Interviewer: The starting design is a nanobody against proteasome assembly chaperone 3 from Sphaeropleales.

Target: MSTASSSIPAGFPVAVKSVAVDIDGLATDIIINTYLDAIVLIASQLGTMGTIIQAKQDATFEGKTTFSTSVLVGKRDEPLLTVAARQLVEHANSKGITKPLLCCLAFKEHTLETVKQLLAVVKEQQLL

Starting binder: QVKLEESGGGLVQAGGSLRLSCAASGRTSSIFWMGWFRQTPGKERELVAAIWVPIGRTHYADSVKGRFTISRDNAKSTVYLQMNSLKPEDTAVYYCAALTVPGLKLYWGPGTQVTVSS

Predicted complex (target, then binder):
């Protein structure tokens, strides 16, 4: 360990959580890397290419908090993934988390059941 | 804060191979994801291959699985795309991209042309 300045580099996560579960009968890794100013959630099924969606809390207006999503990588015509990312950031906010969330979602099929099961695992395992 | 520069593009015959390199400079320790995209005129950029840092998990588009390999040299902050068994439909400008924390920002390189002749 080095000397006078022992600060953690900005790109180093301050917490890591992971679980392996079955979603729709497929092995799925869910990894949560918490950084100083952001959270990265990775949900990946073997052999799939993912969509990366940023979800964040908007500035509060008239006492109401709203959330926005933006697709950074991948197809923009996957509305269920956008719904998943929004629900994930809303859940995080209900737990007092205001950091933006980057959702890296790579499922073989993007269905309502897939989204439901992802959210259930995140809530049951208290990953956010 | 992060600058990306691709190299290794060029003209190659079908069935041939090329290796692309993407050198990252600046605050490279903030990078948690790097990917290769390709783009033909009139179409959106297509993600071809990606690698998650530091765990090294890789992902590929179906159209390139078994032919392309993404890899990373941690010591040099460089990502490679080994492209084998090239086809004319692989002809495109190839872009390197990186996602960073903090800020959740996506950085792009200027791109390198790959042309596969029949």
């Amino acid at each position: 360990m080095s000397t006078a300045s022992s600060s953690i580099p900005a790109g180093f996560p301050v917490a890591v959580k992971s679980v392996a579960v079955d979603i729709d009968g497929l092995a799925t890794d869910i990894i949560i890397n918490t950084y100083l100013d952001a959270i990265v959630l990775i949900a990946s099924q073997l052999g799939t290419m993912g969509t990366i969606i940023q979800a964040k809390q908007d500035a509060t207006f008239e006492g109401k908090t709203t959330f926005s999503t933006s697709v950074l990588v991948g197809k923009r015509d996957e509305p269920l993934l956008t719904v998943a990312a929004r629900q994930l950031v809303e859940h995080a906010n209900s737990k007092g988390i205001t950091k933006p969330l980057l959702c890296c979602l790579a499922f073989k099929e993007h269905t309502l059941e897939t989204v439901k099961q992802l959210l259930a695992v995140v809530k049951e395992q208290q990953l956010l | 804060q992060v600058k990306l520069e691709e190299s290794g593009g060029g003209l190659v015959q079908a069935g041939g191979s090329l290796r692309l390199s993407c050198a990252a400079s600046g605050r490279t320790s903030s990078i948690f994801w790097m990917g290769w995209f390709r783009q033909t005129p009139g179409k959106e950029r297509e993600l071809v291959a990606a690698i998650w840092v530091p765990i090294g998990r890789t992902h590929y588009a179906d159209s390139v699985k078994g032919r392309f390999t993404i890899s990373r040299d941690n010591a040099k902050s460089t990502v490679y795309l080994q492209m084998n068994s090239l086809k004319p439909e692989d002809t495109a400008v190839y872009y390197c991209a990186a996602l960073t924390v903090p800020g959740l920002k996506l950085y792009w390189g200027p791109g390198t042309q790959v042309t596969v002749s029949s």

How does it sit?

Designer: Every structure and outcome here is computed; nothing is measured. Numbering runs sequentially along each chain, without an antibody scheme. The binder covers a largely hydrophobic face of the target's strands. In CDR1, Phe32 rests on target Val40 and Leu102, and Trp33 on target Ile52 and Val73. In CDR2, Trp52 meets target Ile42 and Cys104, while Arg57 forms a salt bridge with target Asp29. CDR3's Leu104 nestles among target Ala38, Gln54, Pro100 and Leu102.

Interviewer: Does F32S with R57V make the association less stable?

Designer: Yes, predicted stability falls. The edits remove Phe32's aromatic ring and Arg57's charge, and no reliable pose emerges. Either loss could be responsible.

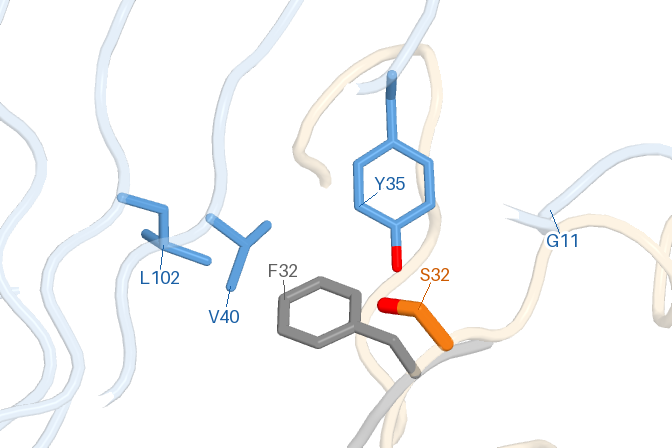
F32S near target Tyr35, Val40 and Leu102, with the old side chain gray, the new one orange and target residues blue. Dashes in these pictures mark polar contacts in a single prediction; some don't hold up in repeat predictions, and the text doesn't count them.

Interviewer: Is binding impaired by I55V?

Designer: No, it's predicted to be preserved. CDR2's Ile55 only grazes target Ile31, so losing that contact with the shorter valine apparently costs little. The starting design remains the current lead.

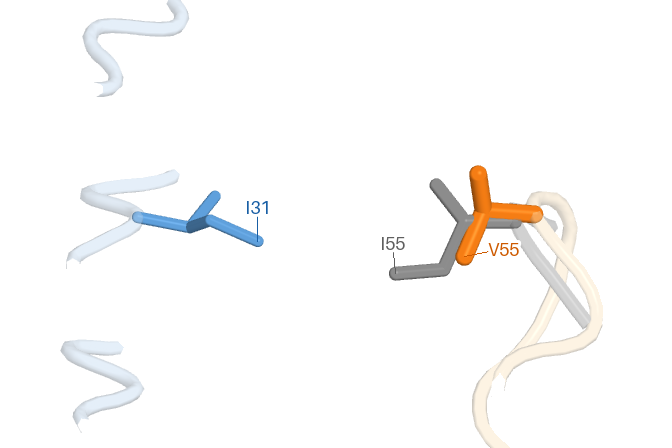
I55V beside target Ile31.

Interviewer: If the binder carried P102T, would binding get stronger?

Designer: Yes, it's expected to, and this variant becomes the current lead. In CDR3, proline lies against target Asp37, whereas threonine just brushes Asp37 and Ala10. Binder Gly103 loses its backbone hydrogen bond to that aspartate, and binder Leu106 takes over from framework Phe37 and Leu47 against target Val73. Removing proline's constraint may let the loop settle differently.

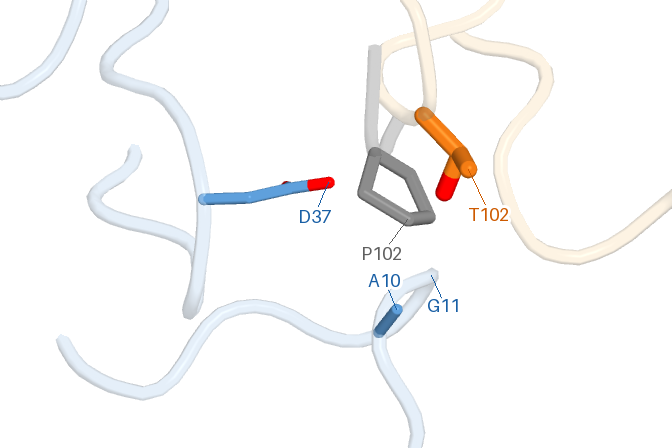
P102T with target Ala10, Gly11 and Asp37.

Interviewer: Is the variant with W33L and R57W predicted to bind more strongly?

Designer: No, it's predicted to bind more weakly, and its placement is uncertain. Leucine offers less surface than Trp33 for covering target Ile52 and Val73, while tryptophan puts neutral bulk where Arg57 bonds to target Asp29 and Ser44. Their effects can't be separated.

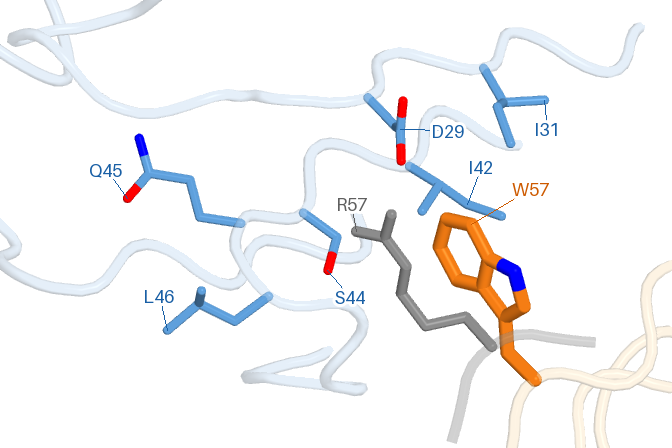
R57W with target Asp29, Ile31, Ile42 and Ser44.

Interviewer: Does S29D destabilize the association?

Designer: No, modelled stability is about the same, so it isn't kept. In CDR1, a glancing contact with target Gly11 becomes a hydrogen bond between backbones, which doesn't use aspartate's charge.

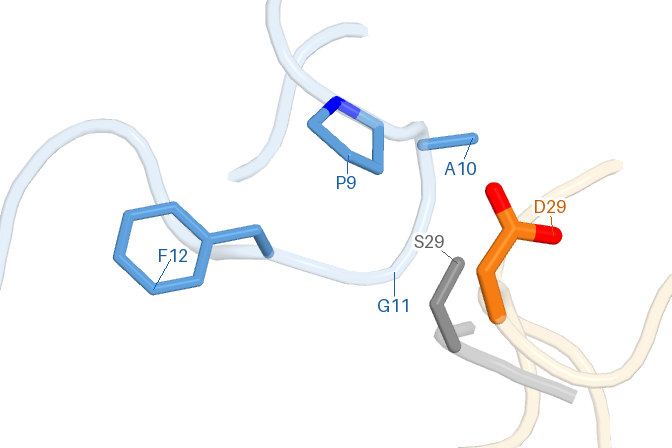
S29D beside target Pro9, Ala10, Gly11 and Phe12.

Interviewer: Do F32V and V101I together impair binding?

Designer: Not at all; predicted binding is greatly enhanced, and both join the current lead. Binder residue 32 leaves target Val40 and Leu102 for Tyr35, while binder Trp52 gains target Val40, Ile52 and Leu102. In CDR3, the larger Ile101 keeps target Tyr35 and adds Ala38. Removing the phenyl ring plausibly makes room for the tryptophan, though neither edit can be credited alone.

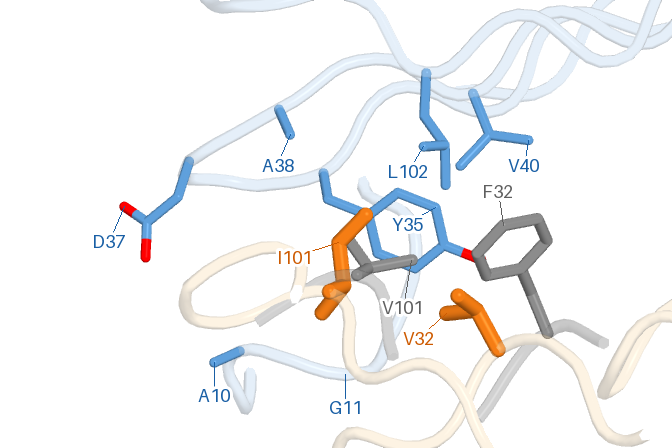
V101I and F32V with target Tyr35, Ala38, Val40 and Leu102.

Interviewer: Would binding get stronger with T102R?

Designer: No, it's expected to weaken sharply instead. Threonine lightly touches target Ala10 and Asp37; arginine finds no lasting partner, even with that acid nearby. The binder shifts, losing its His59 hydrogen bond to target Met49's backbone and its Leu99 contact with target Leu72. A long, charged side chain seems hard to accommodate here.

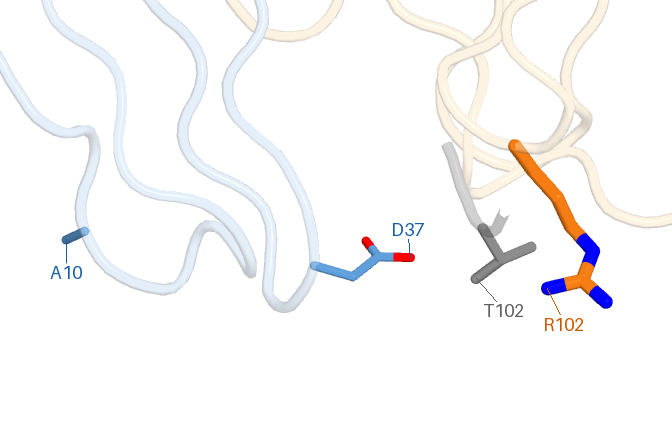
T102R near target Ala10 and Asp37.

Interviewer: Is the variant with S29D and R57E predicted to bind more strongly?

Designer: No, it appears comparable, and the current lead stays. Binder Asp29 again bonds to target Gly11 through the backbone. Glu57 trades the salt bridge for a like charge near target Asp29, but keeps target Ile31 and hydrogen-bonds to target Ser44. The bridge therefore seems dispensable, although new contacts, including binder Tyr60's backbone bond with target Gly47, may compensate.

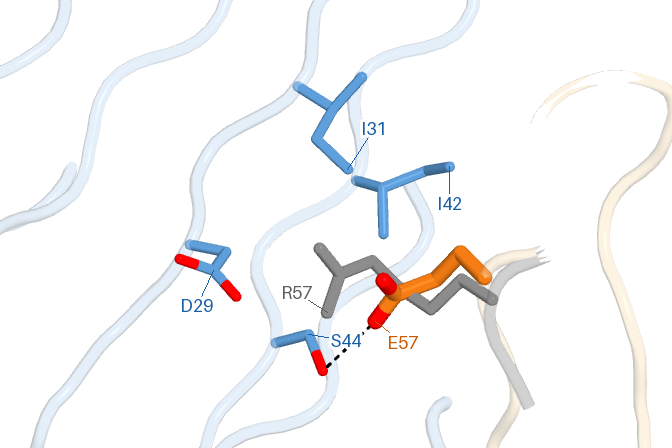
R57E with target Asp29, Ile31, Ile42 and Ser44.

Interviewer: Does R57K with L106T make the association less stable?

Designer: Yes, far less stable in the prediction. Lys57 preserves the salt bridge and the contact with target Ile31. In CDR3, however, Thr106 gives up leucine's packing against target Val73 and only skims Leu72. That hydrophobic loss is the likelier cause, though it isn't isolated.

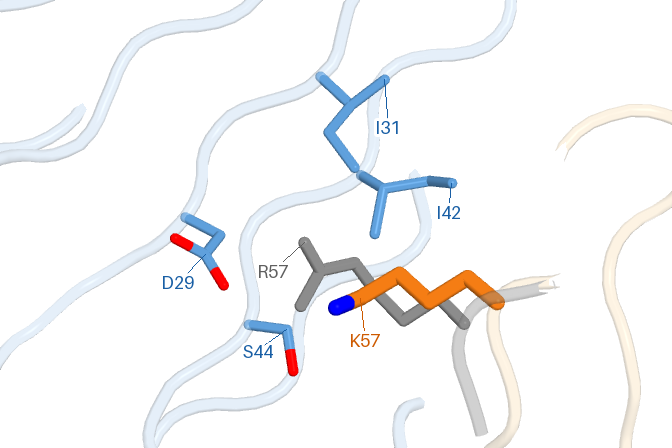
R57K with target Asp29, Ile31, Ile42 and Ser44.

Interviewer: Is binding impaired by G103T?

Designer: No, computed binding is preserved, and the edit isn't adopted. Neither residue at this CDR3 position holds a steady contact with the target, which may explain the tolerance.

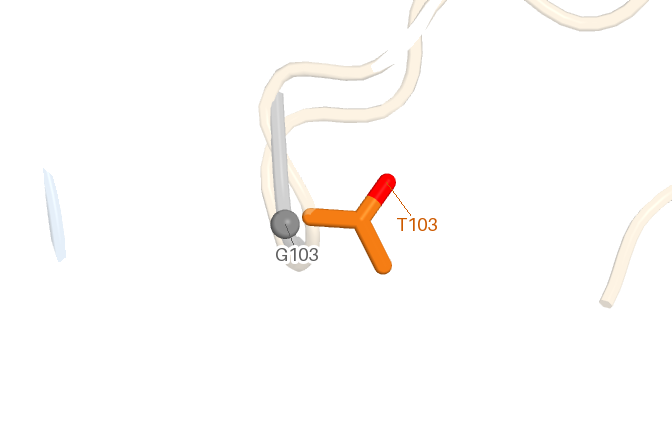
G103T, with no target residue close enough to draw.

Interviewer: If the binder carried R57F and L106M, would binding strengthen?

Designer: No, it's predicted to weaken. Phe57 lies against target Ile31 and Ile42 but forms no salt bridge, and Met106 only brushes target Leu72 and Val73. Since glutamate is tolerated at binder position 57, loosening Leu106's fit against Val73 is a plausible cause, but the phenyl ring could also contribute.

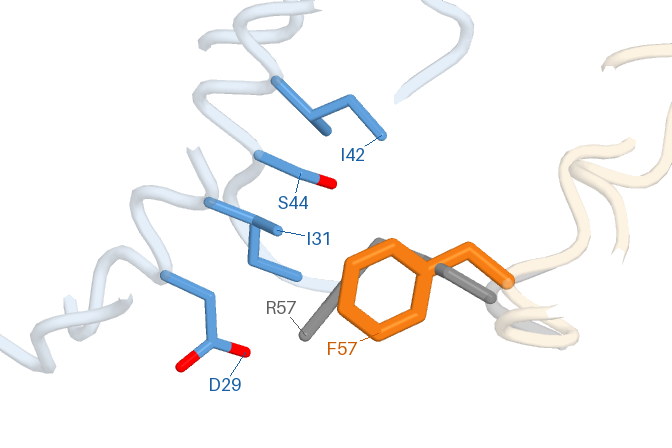
R57F with target Asp29, Ile31, Ile42 and Ser44.

Interviewer: Is the variant with P54A and L99I predicted to bind more strongly?

Designer: Yes, it appears to, and it becomes the current lead. CDR2's residue 54 exchanges a faint contact with target Tyr35 for packing against Pro13. In CDR3, isoleucine branches nearer the backbone than leucine and meets target Ile52 instead of Leu72 and Leu102. Binder Thr102 also gains a hydrogen bond to target Asp37. Together the edits seem to refine the fit.

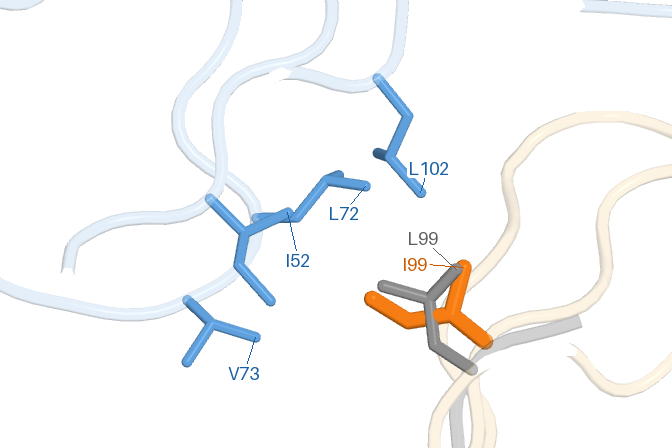
L99I among target Ile52, Leu72, Val73 and Leu102.

Interviewer: Does I55M make the association less stable?

Designer: No, predicted stability is about the same, so isoleucine stays. Methionine contacts target Ile42 in place of Ile31, apparently an even hydrophobic trade, although binder Arg57 loses its hydrogen bond to target Ser44.

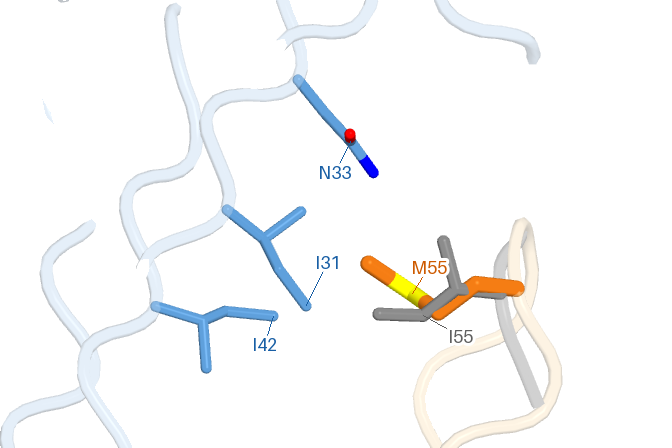
I55M with target Ile31, Asn33 and Ile42.

Interviewer: Is binding impaired by L104W with L106R?

Designer: Yes, predicted binding is severely impaired. Trp104 retains leucine's partners and adds target Leu101. Arg106 swaps packing against target Val73 for a hydrogen bond to Leu72's backbone, bringing its positive charge near target Arg76. Repulsion and lost packing may explain the drop, as might tryptophan's bulk.

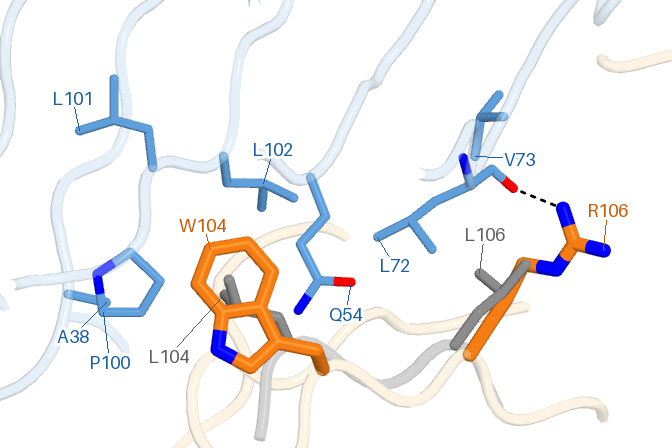
L104W and L106R with target Gln54, Leu72, Val73, Leu101 and Leu102.

Interviewer: Would W33M with L104G strengthen binding?

Designer: No, it's expected to become much weaker, with no dependable pose. Methionine replaces the broad ring over target Ile52 and Val73, and glycine removes the side chain lying among target Ala38, Gln54, Pro100 and Leu102. Shrinking both probably sacrifices too much buried surface.

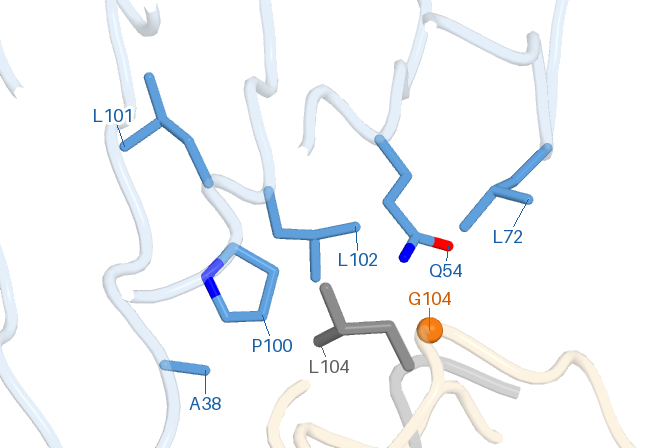
L104G with target Ala38, Gln54, Pro100 and Leu102.

Interviewer: Is the variant with V32Y and L104V predicted to bind more strongly?

Designer: No, it's modelled as binding far more weakly. Tyr32 keeps target Tyr35, reaches Val40 and hydrogen-bonds to Asn33. The shorter Val104 loses target Ala38, though its backbone bonds to Gln54. Elsewhere, binder Ser29, Ala54 and Ile55 lose target Gly11, Pro13 and Ile31, respectively. The new hydrogen bonds apparently don't offset these losses.

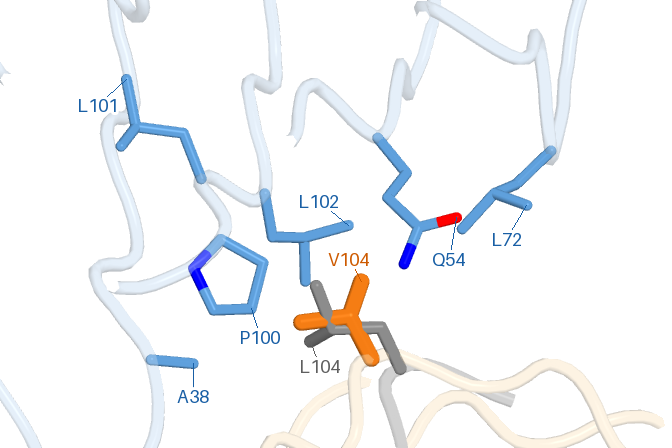
L104V with target Ala38, Gln54, Pro100 and Leu102.

Interviewer: Which design is best overall?

Designer: The one carrying F32V, P54A, L99I, V101I and P102T. It's predicted to bind far better than the start, with a confidently modelled interface.

Final binder: QVKLEESGGGLVQAGGSLRLSCAASGRTSSIVWMGWFRQTPGKERELVAAIWVAIGRTHYADSVKGRFTISRDNAKSTVYLQMNSLKPEDTAVYYCAAITITGLKLYWGPGTQVTVSS

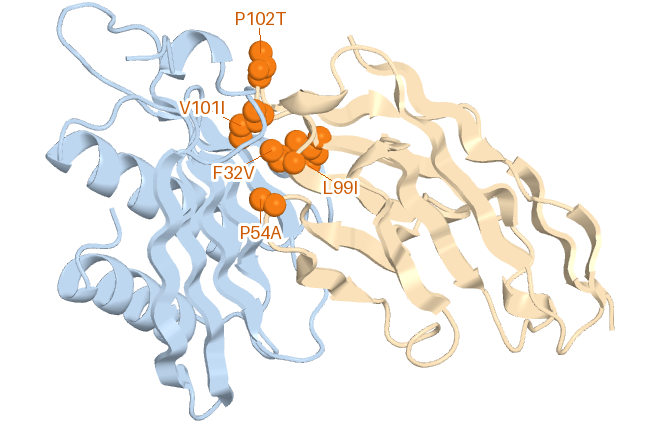
The final complex, with the target pale blue, the binder pale orange and side chains that differ from the start as orange spheres.

Interviewer: What does this target want from a binder?

Designer: The predictions favor closely fitted hydrophobic side chains across its strands: binder Trp33 and Ile99 on target Ile52, binder Trp52 over target Val40, Ile42 and Leu102, binder Leu104 beside target Ala38 and Pro100, and binder Leu106 on target Val73. Around these, they favor compact binder residues at 32 and 54, isoleucine at 101, and threonine at 102, facing target Asp37.

Binder positions 29, 55 and 103 tolerate the edits tried, and the salt bridge from 57 appears optional. The predictions argue against arginine at 102 and against replacing Trp33, Leu104 or Leu106, although the evidence for those three comes entirely from paired edits.